Student: The target is an antirestriction protein from Burkholderia: MIAANSAEQRDINARLVGTAQRSRFLVDLFGTRLSIAGEARVFGCARRLSTDYTGGYWNFYRLPNGSGYLAPEVPPASGKFDVCIAANSYEGSVSADAFGIIVTSYVLNGLVFDLAQRRLDCDVLADKYHALVNYAKQHDERIEILRAID

The starting minibinder is: MTVEEALKALKELAKTASPDDAEYLENIIEDIFDAYTNPSDELYPDVTDEALVDFAERALKEIRQ

In silico complex, binder last:
Amino acid sequence: MIAANSAEQRDINARLVGTAQRSRFLVDLFGTRLSIAGEARVFGCARRLSTDYTGGYWNFYRLPNGSGYLAPEVPPASGKFDVCIAANSYEGSVSADAFGIIVTSYVLNGLVFDLAQRRLDCDVLADKYHALVNYAKQHDERIEILRAID
Amino acid sequence: MTVEEALKALKELAKTASPDDAEYLENIIEDIFDAYTNPSDELYPDVTDEALVDFAERALKEIRQ
Repeated sequence: MIAANSAEQRDINARLVGTAQRSRFLVDLFGTRLSIAGEARVFGCARRLSTDYTGGYWNFYRLPNGSGYLAPEVPPASGKFDVCIAANSYEGSVSADAFGIIVTSYVLNGLVFDLAQRRLDCDVLADKYHALVNYAKQHDERIEILRAID
Repeated sequence: MTVEEALKALKELAKTASPDDAEYLENIIEDIFDAYTNPSDELYPDVTDEALVDFAERALKEIRQ
């Protein structure tokens, strides 16, 4: 377990990235050559995974373990994103925060595979992916998140 | 604003930015340039000139704050 008690778990919580640091966050998360591609893939993935996604502002979150994620600021009117993923037969409804973690996980993993196919170093991105999944294991919506990304 | 104008603005800002911000802007410049000159590359699905300009404008605003 990443955290040994509730005080330590609170100390490892996601931190909202300030408005002046958003572009640096994207470079830190996706790498110097893939920040634009990574962000574009997040928005594309969001459209593919949920018809409830209609655009809007995304918050960026740093994790103390060195990873991070993006998440919509405003959920749909229903309060949750209905997510449908044909590849693993997942269907569920999740908060904007969980939706962002799911989408970011798929994008990181997809970039790892794309870099590996080009025989490029993907270790840093793979570490980002695994650290995000480890955070997701402690999330209030962990069951839905882990089912979605399985 | 065109992608070329956006790249010029980023380069001008990098000349006067802190060393950390300048390095950061140079990375963004390279990302935009790579995407702009390789529009059919499978790494950049759905990255339009408009998206490149939007990314540049956000970075400029963030550093100038």

How does it sit?

Tutor: Every structure and binding effect here is computed, not measured. The binder's second and third helices and their connecting loop face the target. Binder I32, V47, L52 and F55 surround target I36, while binder carboxylates pair with target R33 and R118.

Student: The first trial is D31Q+R58Y. Binder D31, in helix 2, touches target T32, R33 and I36 and hydrogen-bonds to S35. Binder R58, in helix 3, pairs with target E39. Tell me whether these mutations affect binding.

Tutor: They seem to: predicted binding weakens, with no reliable placement of the binder. Losing the salt bridge may contribute.

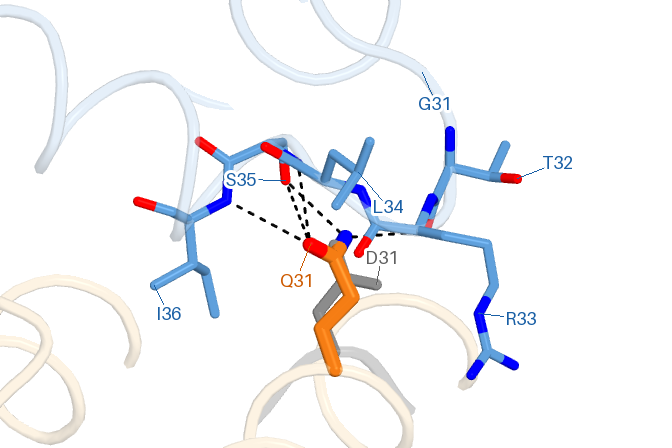
D31Q near target T32, R33, S35 and I36, with the old side chain gray, the new one orange and target residues blue. Each close-up shows one of several predicted models, with close polar atoms joined by dashes; the description keeps to bonds found in a majority of the models.

Student: Binder loop residue L43 touches target L34 and R118, and F55 in helix 3 meets target L26 and I36. Is L43N+F55Y predicted to be the better binder?

Tutor: No, predicted far worse, and its position is uncertain. Both mutations add polarity to largely greasy contacts, a plausible cost.

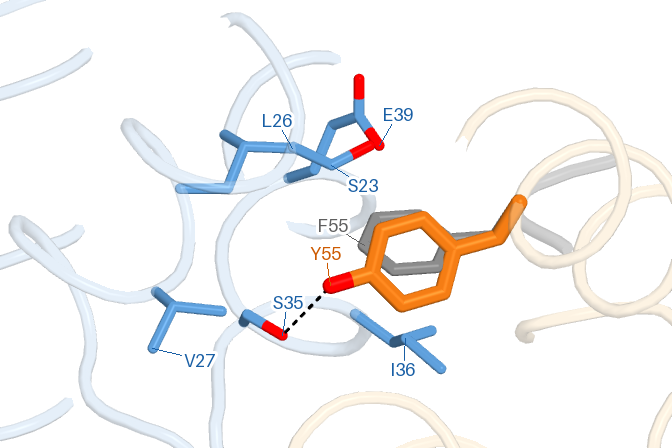
F55Y near target L26 and I36.

Student: Is I28D+L43M an upgrade over the running best? In helix 2, I28 grazes target V27, while L43 lies against target L34 and R118.

Tutor: No, it's a large predicted downgrade, without trustworthy contacts. Aspartate may disturb the binder's own hydrophobic packing, though methionine could also matter.

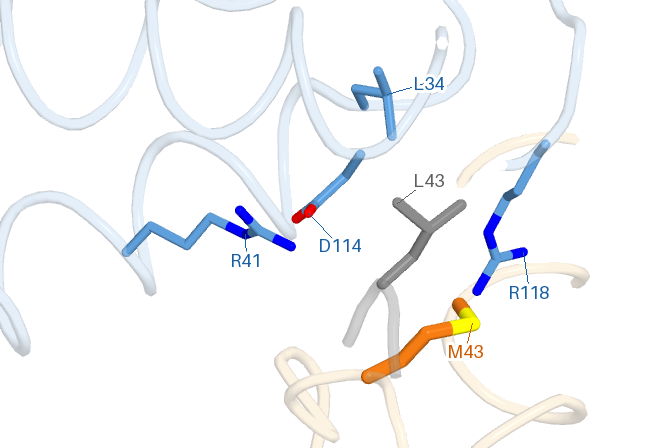
L43M, laid onto the earlier design's pose, near target L34 and R118.

Student: How would you describe the impact of Y44F+E62K? Binder loop residue Y44 touches target A37. In helix 3, E62 meets target A20, R22 and S23, hydrogen-bonding to the serine's backbone and side chain.

Tutor: Strongly negative, most likely, with no settled docking. Lysine cannot accept hydrogen bonds as glutamate does, which may explain part of it.

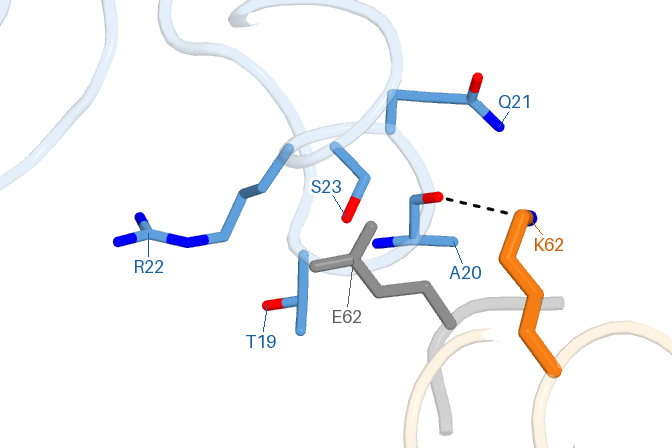
E62K near target A20, R22 and S23.

Student: Tell me whether F55L, replacing the ring against target L26 and I36, affects binding.

Tutor: It seems to: modelled binding weakens, and the placement becomes doubtful. Leucine is still hydrophobic, so the ring's size or shape probably matters.

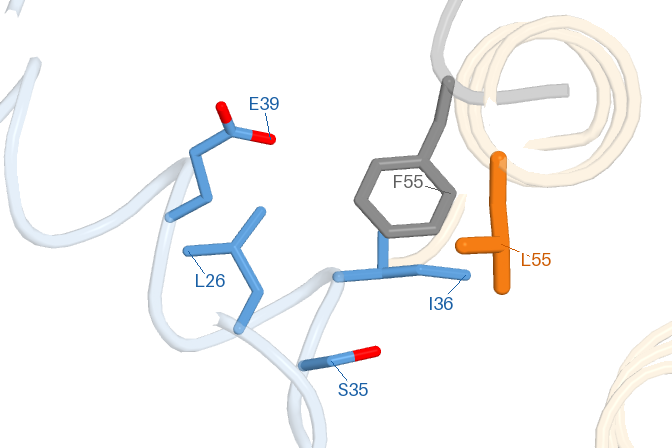
F55L near target L26 and I36.

Student: Is L43Y+E62D predicted to bind better? It changes the leucine beside target L34 and R118 and the glutamate holding target S23.

Tutor: No, predicted worse, with unresolved contacts. Aspartate may be too short to reach the serine, or tyrosine too bulky for the loop's site.

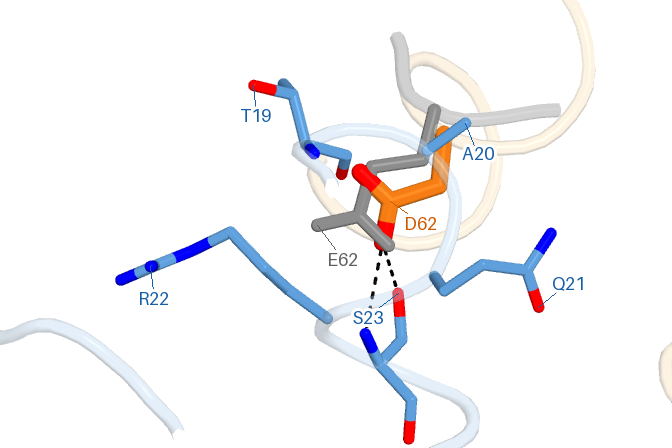
E62D near target R22 and S23.

Student: Is Y44L+F55Y an upgrade? The old tyrosine touches target A37, and the phenylalanine target L26 and I36.

Tutor: No, it's a predicted downgrade, and no clear arrangement emerges. The added hydroxyl may suit that nonpolar patch poorly, but the loop also loses a ring.

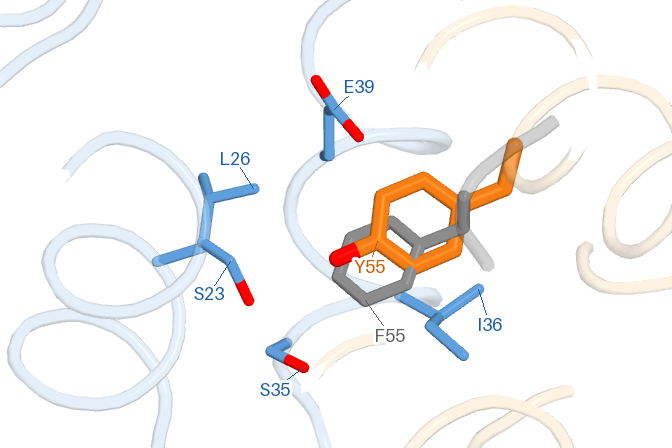
F55Y near target L26, S35 and I36.

Student: What is the impact of A59G+E62I? In helix 3, A59 brushes target S23, which E62 hydrogen-bonds to.

Tutor: Negative, most likely, with the binder's position in doubt. Isoleucine's side chain cannot make those bonds, and glycine may loosen the helix.

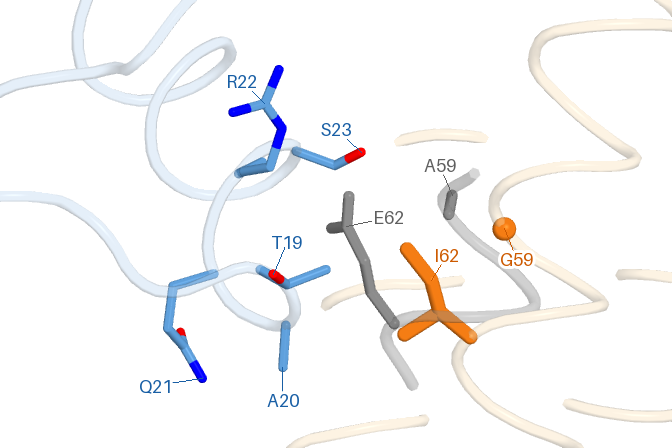
A59G+E62I near target A20, R22 and S23.

Student: Tell me whether E30D+A51K affects binding. In helix 2, E30 forms a salt bridge with target R33, while A51 in helix 3 has no lasting target contact.

Tutor: It seems to: predicted binding improves, making this the running best. Neither new residue holds the target steadily, and binder F55 loses target L26, so the contacts don't explain the gain.

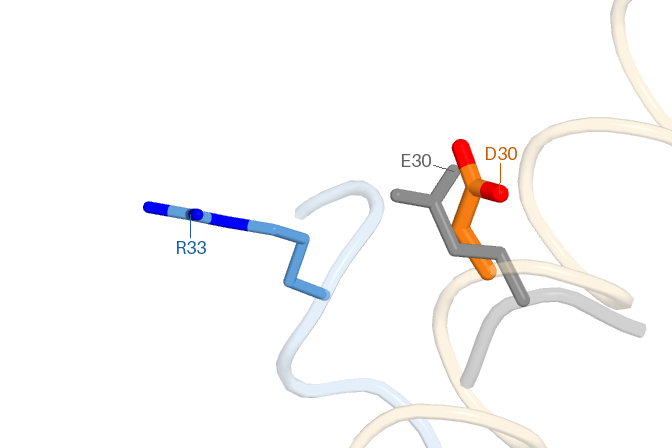
E30D near target R33.

Student: Is D34S+Q65L predicted to be the better binder? In helix 2, D34 now only skims target R33, and the terminal Q65 grazes target A20.

Tutor: No, predicted comparable, so neither is kept. The serine hydrogen-bonds to target R33 and the leucine rests on target A20, but these contacts apparently add little overall.

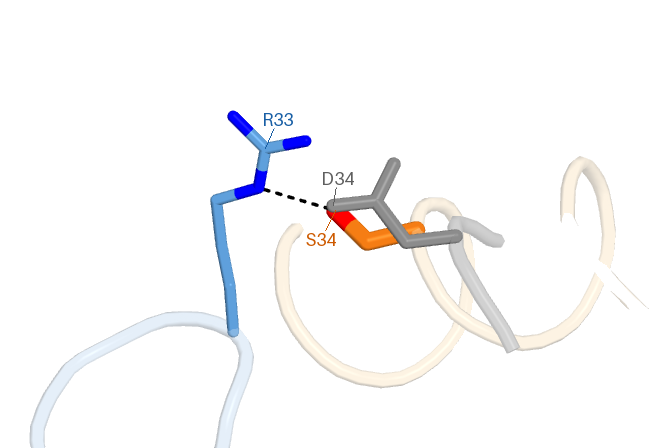
D34S near target R33.

Student: Is D21R+E62Q an upgrade? In helix 2, D21 pairs with target R24, and E62 still holds target S23.

Tutor: No, it's a steep predicted downgrade, without a dependable docked structure. Arginine could repel target R24, and neutral glutamine may be a poor substitute for the carboxylate.

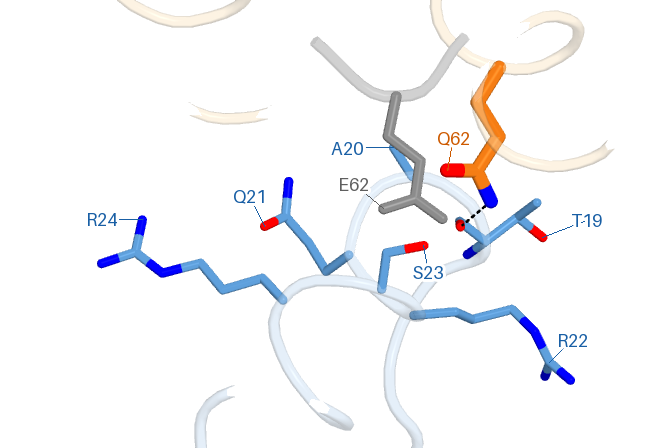
E62Q near target R22, S23 and R24.

Student: How would you describe the impact of L43G+E62D, at the contacts with target L34 and R118 and with target S23, respectively?

Tutor: Very negative, most likely, and the new contacts are uncertain. Glycine removes the loop's hydrophobic side chain and aspartate shortens the acid's reach, so either could be responsible.

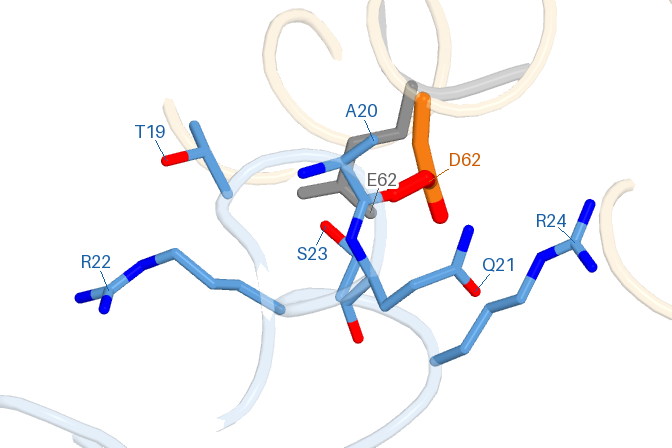
E62D near target A20, R22 and S23.

Student: In helix 2, Y24 lies against target S23, R24 and V27, hydrogen-bonding to the arginine's backbone. Tell me whether Y24H affects binding.

Tutor: It seems to: predicted binding improves greatly, and the mutation is kept. Histidine hydrogen-bonds to target S23 and still touches R24. Elsewhere, binder F55 regains target L26, binder D31 meets target S35, and the backbone of binder L43 bonds to target R41. The smaller polar ring may let the whole interface seat better.

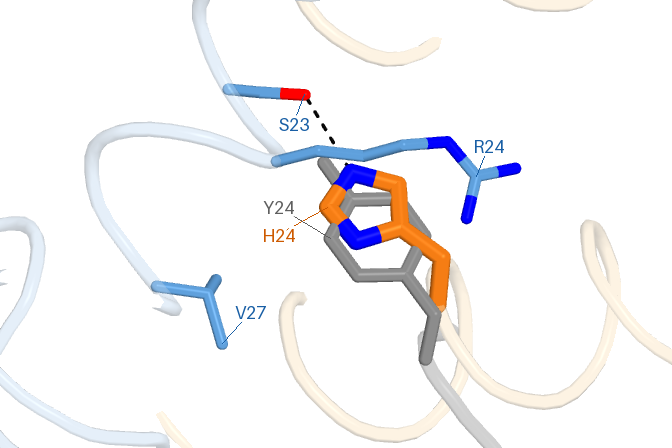
Y24H near target S23, R24 and V27.

Student: Is A35I+D46E predicted to bind better? In helix 2, A35 has no persistent target contact, while loop residue D46 pairs with target R47.

Tutor: Yes, predicted better, and it becomes the running best. Isoleucine reaches target I36. The longer glutamate pairs with target R47 and R48 and bonds to the backbone of target G44. Either gain may outweigh the contacts lost between binder D31 and target S35, and between binder E42 and target R41.

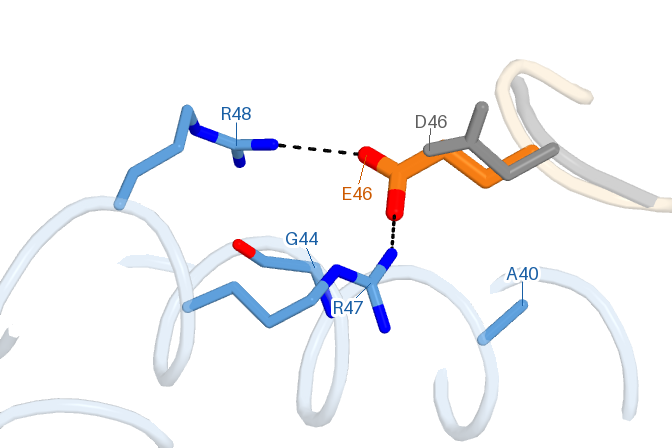
D46E near target G44, R47 and R48.

Student: Is A59V an upgrade, where the alanine just brushes target S23?

Tutor: No, it's a predicted sideways move, and alanine stays. Valine also only brushes the serine, so its bulk seems to buy nothing. Binder F55 loses target S23, and binder R58 nears the like-charged target R22.

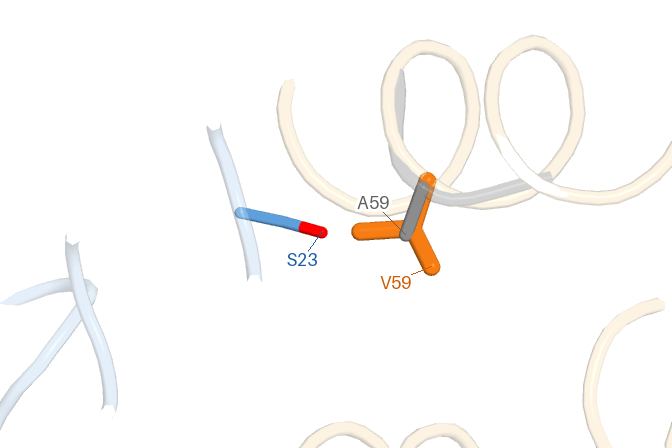
A59V near target S23.

Student: What is the impact of D31Q alone? The aspartate now touches target R33 and I36 and bonds to the backbone of target S35 and I36.

Tutor: Negligible, most likely, so it isn't kept. Glutamine adds bonds to target T32 and S35, perhaps offset as binder H24 loses target V27 and binder E46 loses target G44. This hints that R58Y drives the first trial's loss, though the surrounding design differs.

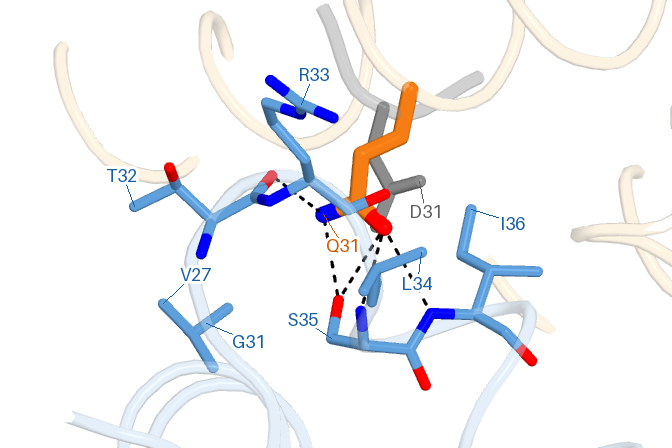
D31Q near target T32, S35 and I36.

Student: Tell me whether I32T+Q65E affects binding. In helix 2, I32 rests against target I36, while Q65 grazes target A20.

Tutor: It seems to: predicted binding weakens sharply, and the binder shifts. Threonine still touches target I36 and bonds to the backbone of target T32, while the glutamate finds no stable partner. Binder D31 trades target R33 and its backbone bonds to target S35 and I36 for target T32. Polarity in the hydrophobic cluster may cause the shift, though neither mutation is isolated.

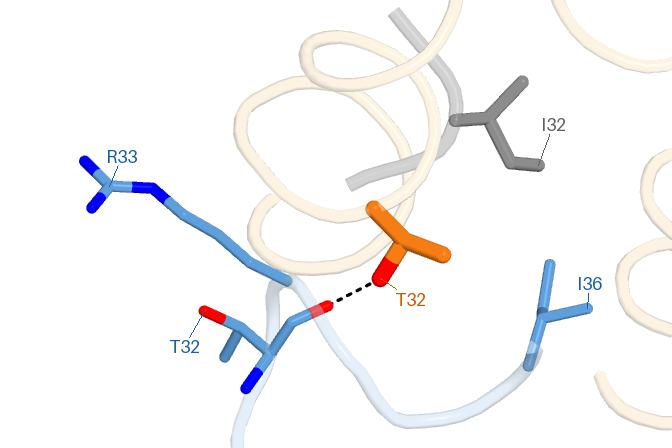
I32T, with the old binder laid onto the new pose, near target T32, R33 and I36.

Student: Which design is best overall?

Tutor: Y24H+E30D+A35I+D46E+A51K, predicted to bind far better than the start: MTVEEALKALKELAKTASPDDAEHLENIIDDIFDIYTNPSDELYPEVTDEKLVDFAERALKEIRQ

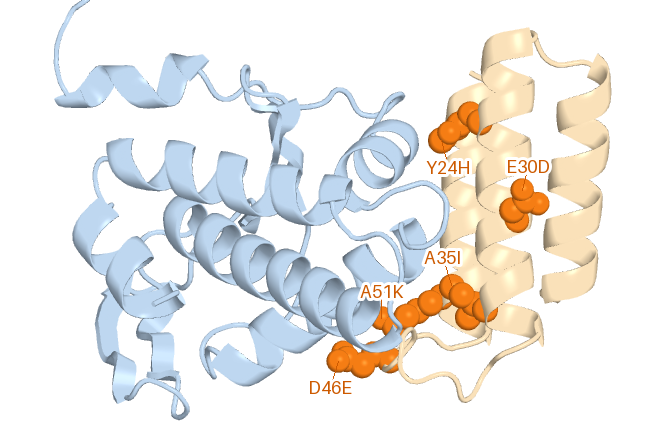
The whole final complex, with the target pale blue, the binder pale orange and side chains that differ from the start as orange spheres.

Student: What does this target want from a binder?

Tutor: The predictions favor a hydrophobic cluster around target I36, supplied by binder I32, I35, L52 and F55, with phenylalanine preferred over leucine at 55. Binder L43 covers target L34 and R118. Target S23 takes hydrogen bonds from binder H24, the clearest single gain, and binder E62. Around these, binder acids D21, D34, D41 and E46 meet target arginines, and binder R58 pairs with target E39.

The predictions argue against polar replacements at binder positions 28, 32 and 55, a positive charge at 21, and replacing L43 or E62. Those warnings all come from paired mutations, so each position's share remains uncertain. Extra hydrogen bonds alone, as with D31Q, need not improve predicted binding.